Engineer: The target is a YbaB/EbfC DNA-binding family protein from Halobacteriales: MHGNTPHAGPEDGPVELEPEERRALRSDLAAVTNEARALLPDGYLVGGEIVEGTDGPAGTVAVRPPVGAVVSVDLSGEATTAELARHLAAAAALETKRNSGTVDQRAR

The starting antibody Fv, with heavy (HC) and light (LC) chains each numbered sequentially, is: VH: QVQLVESGGGVVQPGRSLRLSCAASGFTFSEVNMHWVRQAPGKGLEWVAVIEKDEDNKYYADSVKGRFTISRDNSKNTLYLQMNSLRAEDTAVYYCARQSLLLRLGRILFSIWGQGTMVTVSS VL: DIQMTQSPSTLSASVGDRVTITCRASQSISSYLAWYQQKPGKAPKLLIYKASKLYSGVPLRFSGSGSGTEFTLTISSLQPDDFATYYCQQYYSGVTFGQGTKVEIK

The two are predicted to dock like this:
């Protein structure tokens, strides 16, 4: 609509990741995934993926607890992989606690 | 809050050595890459060196290669710059900078800076 | 090395003015361009990354645009706190800073 400027306009579509950036994002996803698995007992399923976000491709790591809803974190901001993994594991464990009416807190 | 605090600057003669320190707090130091960036009086910013979170990976600007050594002690949350064979052109404010984790890249963006420490090399 | 050239070197402006600073790269850097603000005696602060994304806590009057070789930083209505020197930085390959643009009170 108003005048176009072929050389000066802002970028219109999502920014594509360069191959190096995609590789780095996959490495971070693997780190968060592996660290979260190490913090959680058996029965939690952890997976990560690159998704298309509004600002281009983004990483998400999710945990399916044995009971309750799936919880997830986005690989965004300044948090390290260890910080994200700890937050994700804590959220997943809390989800199990909230949804586990039959869990005996004193057992074993 | 996240903080970086440099120390160890001073006035030294050409050919002498100086060691800078940068104390970090408020984040997991061992998981981020750390840099030194300098600024000569009245001039722009110049990248100096990086040490990756794996202490074995270090890279330097050509202007300091062979004279400066970057290092870190993750147990003390401290970054160091050993500056040997100092020259007048090394006169600058030296900033400690944390590499940003925005975009989850190996590319270098600086989200957190210290206030700097002044190094003056003069005869 | 990728050279970054800023213009103008200095500009004088009044509170409320729209200010535009340009940064030109010697080769394409895609959108891997950041802008920093630095006040005298202080460290730089990150304003914008990926050419157009505002860093956390940066006022909305700041905006960035461009890709490839030509980039702009715009302050829509200059405030007293905005008188400073502004630097662009490419992070496509290594690190190179522009020479800076000083924004002075008229």

Analyst: Every structure and binding outcome here comes from computed models of the complex, not from measurement.

Engineer: The first variant changes HC arginine 104 to isoleucine, LC serine 31 to phenylalanine and LC lysine 53 to arginine. Is predicted binding diminished?

Analyst: The old residues' contacts are unknown, because the starting design cannot be placed reliably on the target. Yes, predicted binding is diminished. The variant's placement is also uncertain, and no single substitution can be blamed. The starting sequence remains the working design.

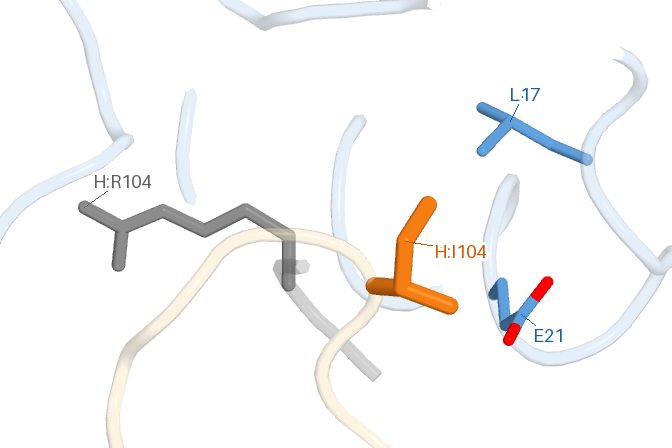
HC arginine 104 to isoleucine near target Leu17 and Glu21, with the old binder overlaid on the new pose; the old side chain is gray, the new orange and target residues blue. Here and below, any dashes link polar atoms that lie close in one sampled model; some don't hold up in repeat predictions, and the text doesn't count them.

Engineer: Categorise this combination: HC glutamate 31 to histidine, HC serine 100 to asparagine and HC leucine 105 to lysine. Affinity-enhancing, affinity-reducing or affinity-neutral?

Analyst: The first is in CDR-H1 and the others in CDR-H3, all without known partners. The prediction is affinity-reducing. There is no dependable pose to explain why, and all three are dropped.

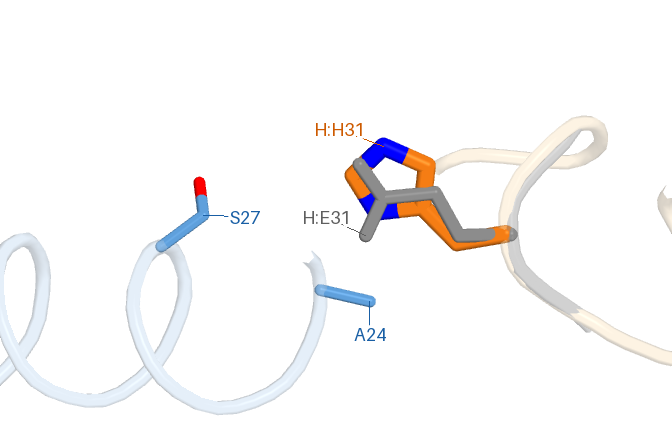
HC glutamate 31 to histidine near target Ala24 and Ser27, with the old binder overlaid.

Engineer: Will HC leucine 105 to tyrosine, alone, let the binder engage the target more strongly?

Analyst: No, about as strongly, by prediction. A larger, aromatic side chain at this CDR-H3 position leaves the binding mode unresolved, so the working design keeps leucine.

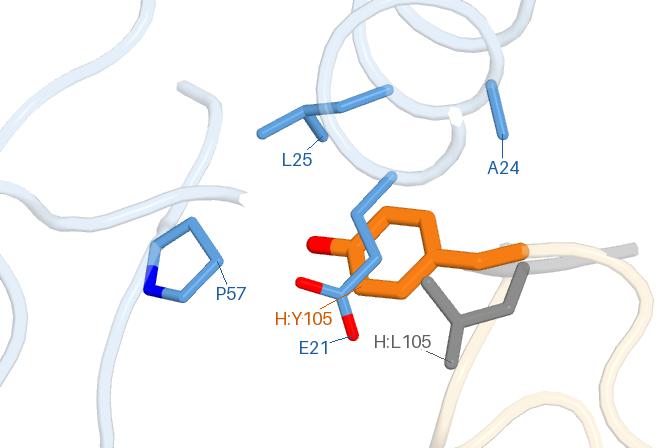
HC leucine 105 to tyrosine with target Glu21, Ala24, Leu25 and Pro57.

Engineer: Can I order HC serine 100 to glutamate without worrying about losing binding?

Analyst: No, binding is predicted to drop, so serine stays. Extra negative charge in CDR-H3 may suit this acidic target poorly, though no trustworthy contacts back that inference.

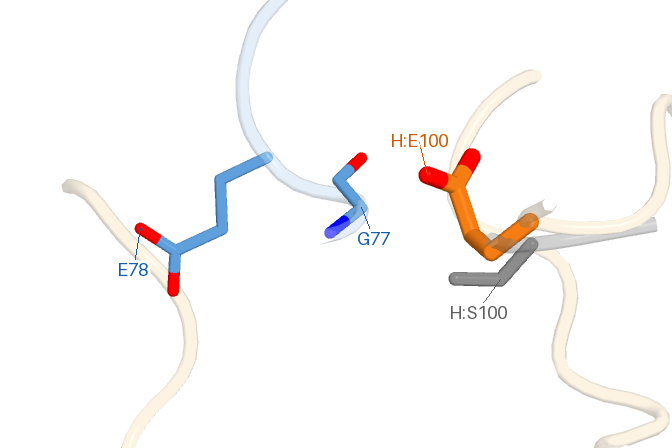
HC serine 100 to glutamate near target Gly77 and Glu78, with the old binder overlaid.

Engineer: How's binding affected by HC serine 111 to isoleucine, near the end of CDR-H3?

Analyst: It isn't, really, in the prediction. Trading a small hydroxyl for a branched hydrocarbon still gives no settled pose, and the substitution is not kept.

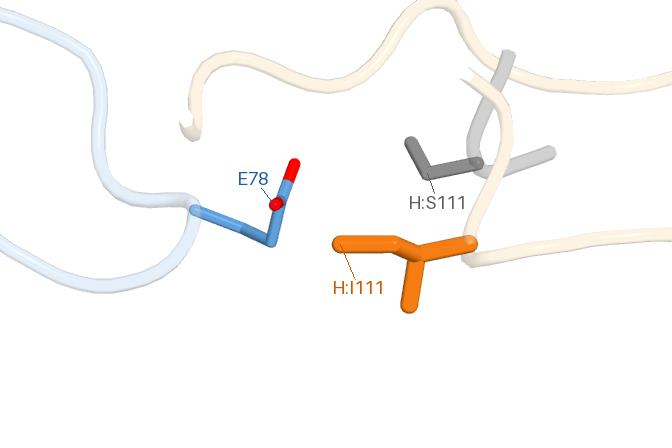
HC serine 111 to isoleucine beside target Glu78.

Engineer: Is binding diminished in the variant that takes LC serine 31 to proline, in CDR-L1?

Analyst: No, predicted binding is undiminished, but no better either. Proline restricts the backbone, which this loop appears to tolerate, although the complex remains too uncertain to interpret. The working design is unchanged.

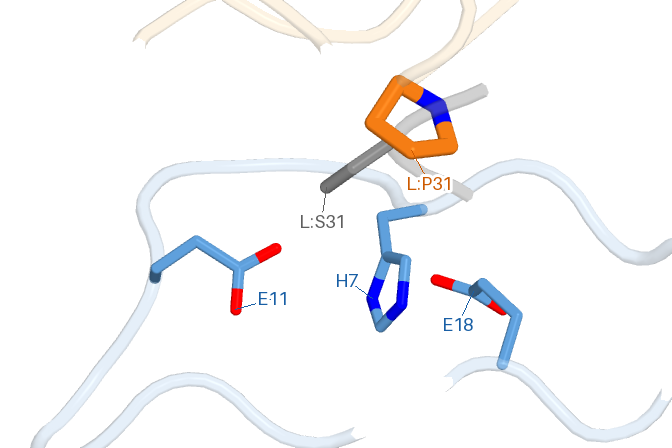
LC serine 31 to proline with target His7, Glu11 and Glu18.

Engineer: How would you categorise HC leucine 105 to threonine for affinity?

Analyst: The leucine has no assignable partner. The substitution is predicted to be affinity-enhancing, and this variant becomes the working design. The binder now takes a credible pose, with HC Thr105 resting against Glu21 and Ala24 on a target helix. Threonine is compact and carries both a methyl and a hydroxyl, which may fit this partly polar surface better than the bulkier leucine or tyrosine.

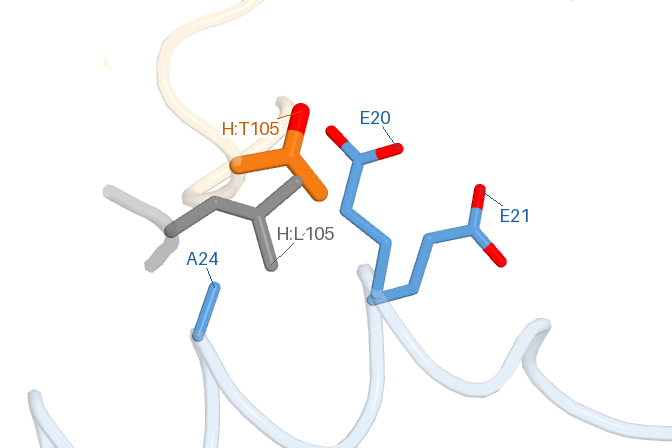
HC leucine 105 to threonine with target Glu20, Glu21 and Ala24.

Engineer: LC Tyr32, in CDR-L1, hydrogen-bonds to target Glu21 in that pose. Will LC tyrosine 32 to lysine let the binder engage more strongly?

Analyst: Yes, more strongly, as modelled, and it is carried forward. LC Lys32 forms a salt bridge with target Glu21, so charge attraction is the likely benefit. Other contacts change too: HC Arg104 now lies against target Leu75 and hydrogen-bonds to the backbone of Ser76 and Gly77. Meanwhile, HC Thr28 loses its backbone hydrogen bond to target Glu83, and HC Glu31 lets go of target Ala82.

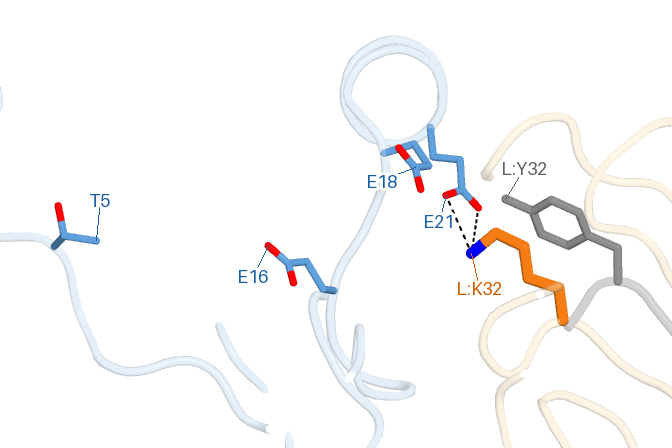
LC tyrosine 32 to lysine with target Glu16, Glu18 and Glu21.

Engineer: Can I order HC arginine 107 to leucine without worrying about losing binding?

Analyst: This CDR-H3 arginine forms salt bridges with target Glu20 and Glu21 and lies along Glu21. No, predicted binding drops sharply. Leucine finds no lasting contact, probably because it has neither the charge nor the reach for those glutamates. Arginine stays.

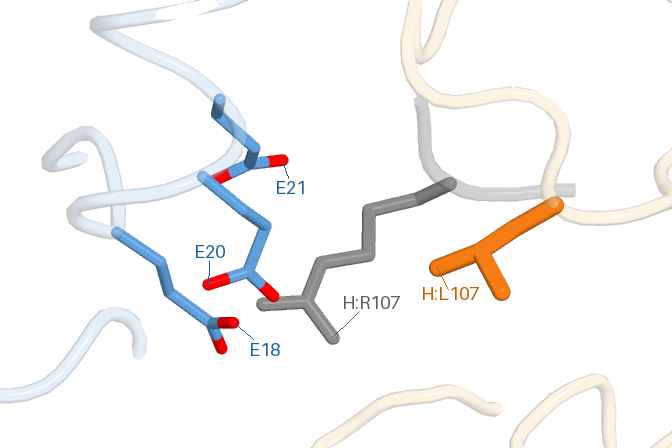
HC arginine 107 to leucine with target Glu18, Glu20 and Glu21.

Engineer: How's binding affected by LC serine 31 to isoleucine? The serine makes no consistent contact with the target.

Analyst: Predicted binding hardly changes. Isoleucine settles against target Val15, and HC Arg104 gains a salt bridge with target Asp28. These additions apparently bring little net benefit, so the working design keeps serine.

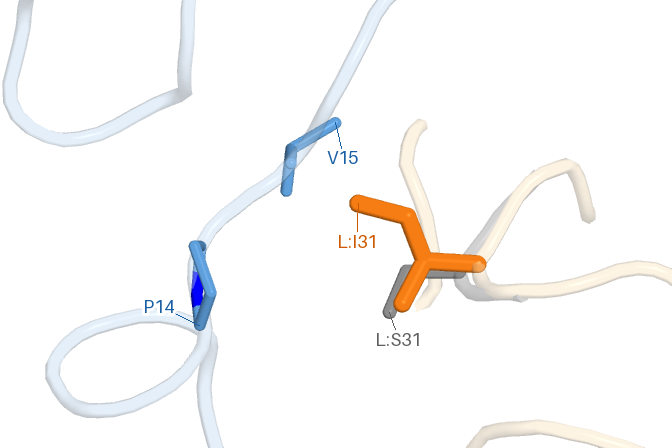
LC serine 31 to isoleucine with target Pro14 and Val15.

Engineer: Is binding diminished with HC leucine 101 to threonine, HC arginine 104 to leucine and LC tyrosine 55 to isoleucine together?

Analyst: HC Leu101 sits against target Glu78 and Thr80, and its backbone hydrogen-bonds to Glu78. HC Arg104 touches target Leu75 and bonds to the backbone of Ser76, Gly77 and Ala79. LC Tyr55, in CDR-L2, only grazes target Glu78.

Yes, predicted binding is greatly diminished, and the variant, which no longer has a reliable pose, is dropped. Losing the arginine is a plausible cause, since a leucine side chain cannot donate hydrogen bonds to that target loop, but the three substitutions cannot be separated.

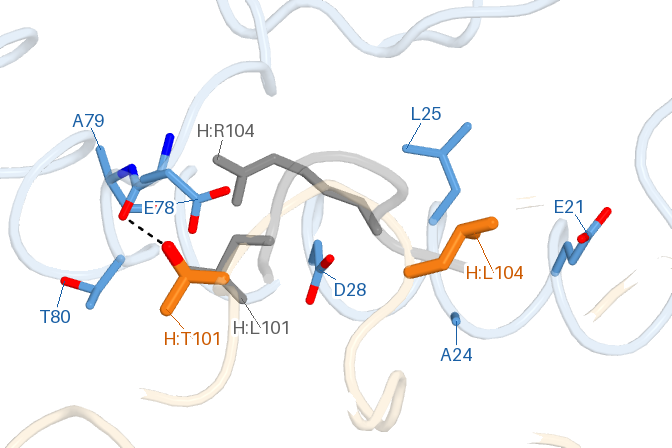
HC arginine 104 to leucine and HC leucine 101 to threonine with target Glu21, Leu25, Asp28, Glu78 and Thr80.

Engineer: Categorise HC arginine 107 to asparagine, at the position paired with target Glu20 and Glu21.

Analyst: Strongly affinity-reducing in the prediction, so it is not kept. Asparagine hydrogen-bonds to target Glu21, but the salt bridges go and the pose shifts. HC Thr28, Arg98 and Arg104 gain links to target Glu83, Glu78 and Asp28 respectively, while HC Arg104 loses its bond to target Ser76. With both a polar and a hydrophobic replacement faring badly, position 107 seems to need a long, positive side chain.

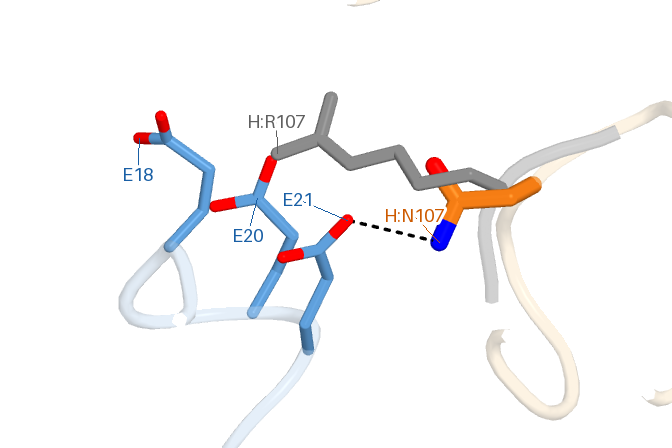
HC arginine 107 to asparagine with target Glu18, Glu20 and Glu21.

Engineer: Will HC threonine 105 to serine let the binder engage more strongly?

Analyst: In the working design, the threonine now nestles against target Leu17 and Glu21. No, it is predicted to engage far less strongly. Serine merely brushes target Glu20 and Ala24, the binder moves, and HC Arg107 stops lying along target Glu21. Serine keeps the hydroxyl but lacks the methyl, which suggests that this small piece of packing helps seat the loop. Threonine stays.

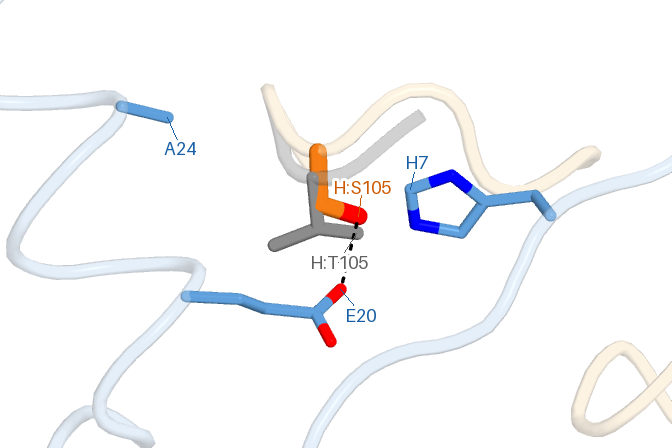
HC threonine 105 to serine near target His7, Glu20 and Ala24, with the old binder overlaid.

Engineer: Can I order LC serine 31 to phenylalanine, alone, without risking binding? That serine still has no regular partner.

Analyst: Yes, binding is expected to hold steady. The ring leans on target Pro10, and HC Arg104 again pairs with target Asp28. Proline, isoleucine and phenylalanine each change little on their own, so this position is probably peripheral. The working design keeps serine.

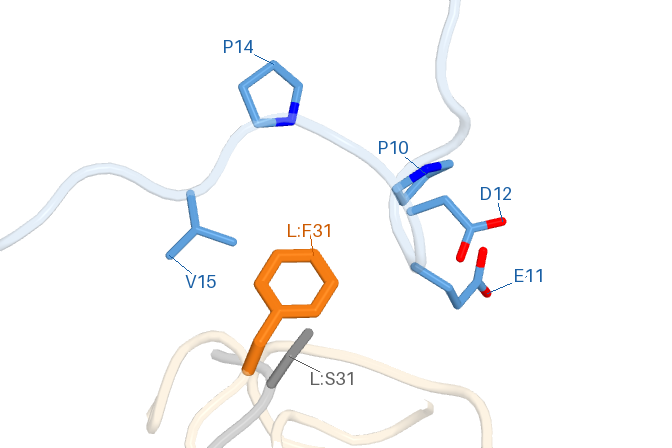
LC serine 31 to phenylalanine with target Pro10, Glu11, Asp12, Pro14 and Val15.

Engineer: How's binding affected by HC leucine 101 to lysine, LC serine 31 to threonine and LC lysine 50 to valine?

Analyst: HC Leu101 contacts target Glu78 and Thr80, LC Ser31 is unengaged, and LC Lys50, in CDR-L2, just reaches target Asp55. The predicted effect is negative, and the variant is set aside. HC Lys101 keeps the leucine's contacts without forming a salt bridge to target Glu78, both new LC residues skim target Val15, and HC Arg104 bridges to target Asp28. These contacts do not clearly explain the loss.

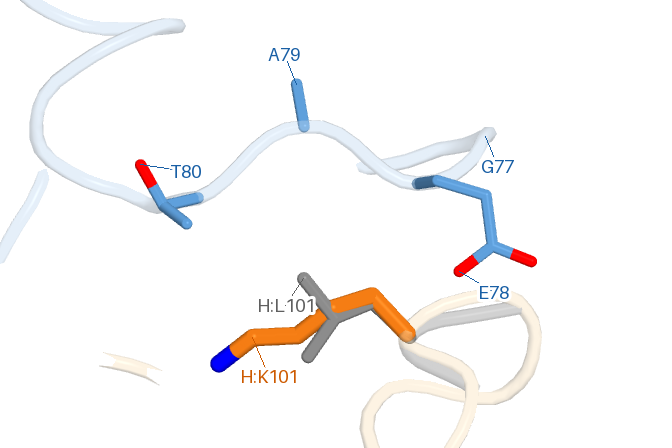
HC leucine 101 to lysine with target Gly77, Glu78, Ala79 and Thr80.

Engineer: HC Ser111 hydrogen-bonds to target Glu78 in the working design. Is binding diminished by HC serine 111 to glutamate?

Analyst: Yes, predicted binding is greatly diminished. The new carboxylate sits close against target Glu78, and HC Leu102 loses its contact with target Gly77. Replacing a hydrogen bond with repulsion between like charges is the likely cause. Serine stays.

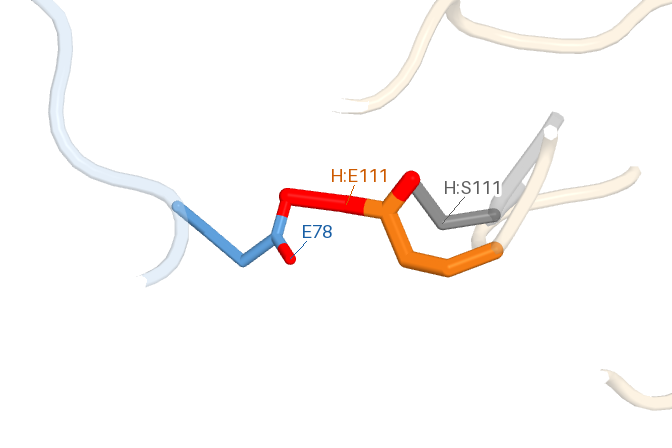
HC serine 111 to glutamate beside target Glu78.

Engineer: Categorise HC glutamate 31 to aspartate, HC leucine 101 to asparagine and LC tyrosine 55 to serine, taken together.

Analyst: HC Glu31 touches and hydrogen-bonds to target Thr80. HC Leu101 rests on target Glu78 and Thr80, with its backbone bonded to Glu78, which LC Tyr55 also grazes. The combination is predicted to be affinity-enhancing and becomes the working design.

HC Asp31 preserves the contacts with target Thr80, while LC Ser55 has no persistent partner. HC Asn101 gives up target Thr80, retains the Glu78 contacts and adds hydrogen bonds to the backbone of Glu78 and Ala79. Elsewhere, the HC Thr28 backbone bonds to target Glu83, HC Arg98 bonds to the backbone of target Glu78, and HC Arg104 pairs with target Asp28. An amide suits exposed loop backbone and may contribute, but no variant isolates any of the three substitutions.

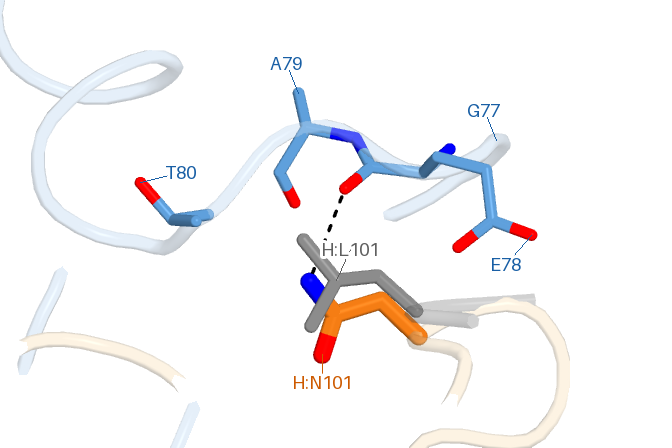
HC leucine 101 to asparagine with target Gly77, Glu78, Ala79 and Thr80.

Engineer: Which design is best overall?

Analyst: That last variant, which differs from the start by carrying HC Asp31, Asn101 and Thr105, and LC Lys32 and Ser55. Its predicted binding is far better than the starting design's, with moderate confidence in the modelled interface. Its sequence is: VH: QVQLVESGGGVVQPGRSLRLSCAASGFTFSDVNMHWVRQAPGKGLEWVAVIEKDEDNKYYADSVKGRFTISRDNSKNTLYLQMNSLRAEDTAVYYCARQSNLLRTGRILFSIWGQGTMVTVSS VL: DIQMTQSPSTLSASVGDRVTITCRASQSISSKLAWYQQKPGKAPKLLIYKASKLSSGVPLRFSGSGSGTEFTLTISSLQPDDFATYYCQQYYSGVTFGQGTKVEIK

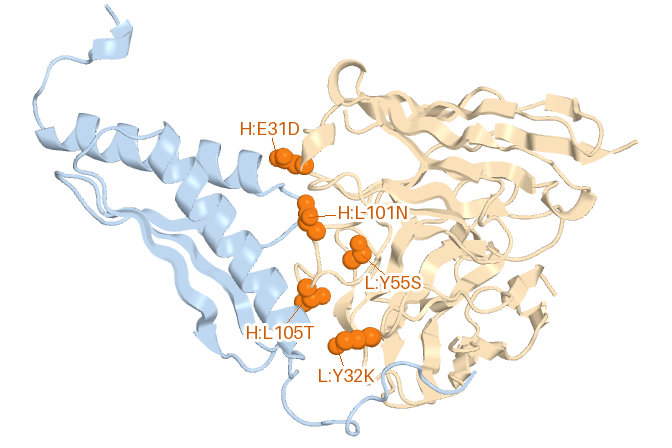
The final complex, with the target pale blue, the binder pale orange and side chains that differ from the start as orange spheres.

Engineer: What does this target want from a binder?

Analyst: The predictions favor holding two target patches, mainly through CDR-H3. The acidic patch of Glu18, Glu20 and Glu21 calls for long, positive side chains: HC Arg107 bridges to these glutamates, and LC Lys32 joins it at Glu21. Beside them, HC position 105 favors compact, branched threonine against target Leu17 and Glu21.

The target loop from Leu75 to Thr80 calls mostly for hydrogen-bond donors. HC Arg98, Asn101 and Arg104 address its backbone, while the small hydroxyls of HC Ser100 and Ser111 meet target Glu78. HC Leu102 adds packing, HC Asp31 holds target Thr80, and HC Thr28 reaches nearby target Glu83. Several of these roles rest on modelled contacts or combined substitutions, so they are less certain.

The predictions argue against neutralizing HC Arg107, trimming HC Thr105 to serine, or putting glutamate at HC 100 or 111. Removing HC Arg104 also looks risky. Extra contacts alone are a poor guide: hydrophobic packing from LC 31 brings no predicted gain, and the salt bridge from HC Arg104 to target Asp28 appears in better, unchanged and worse variants alike.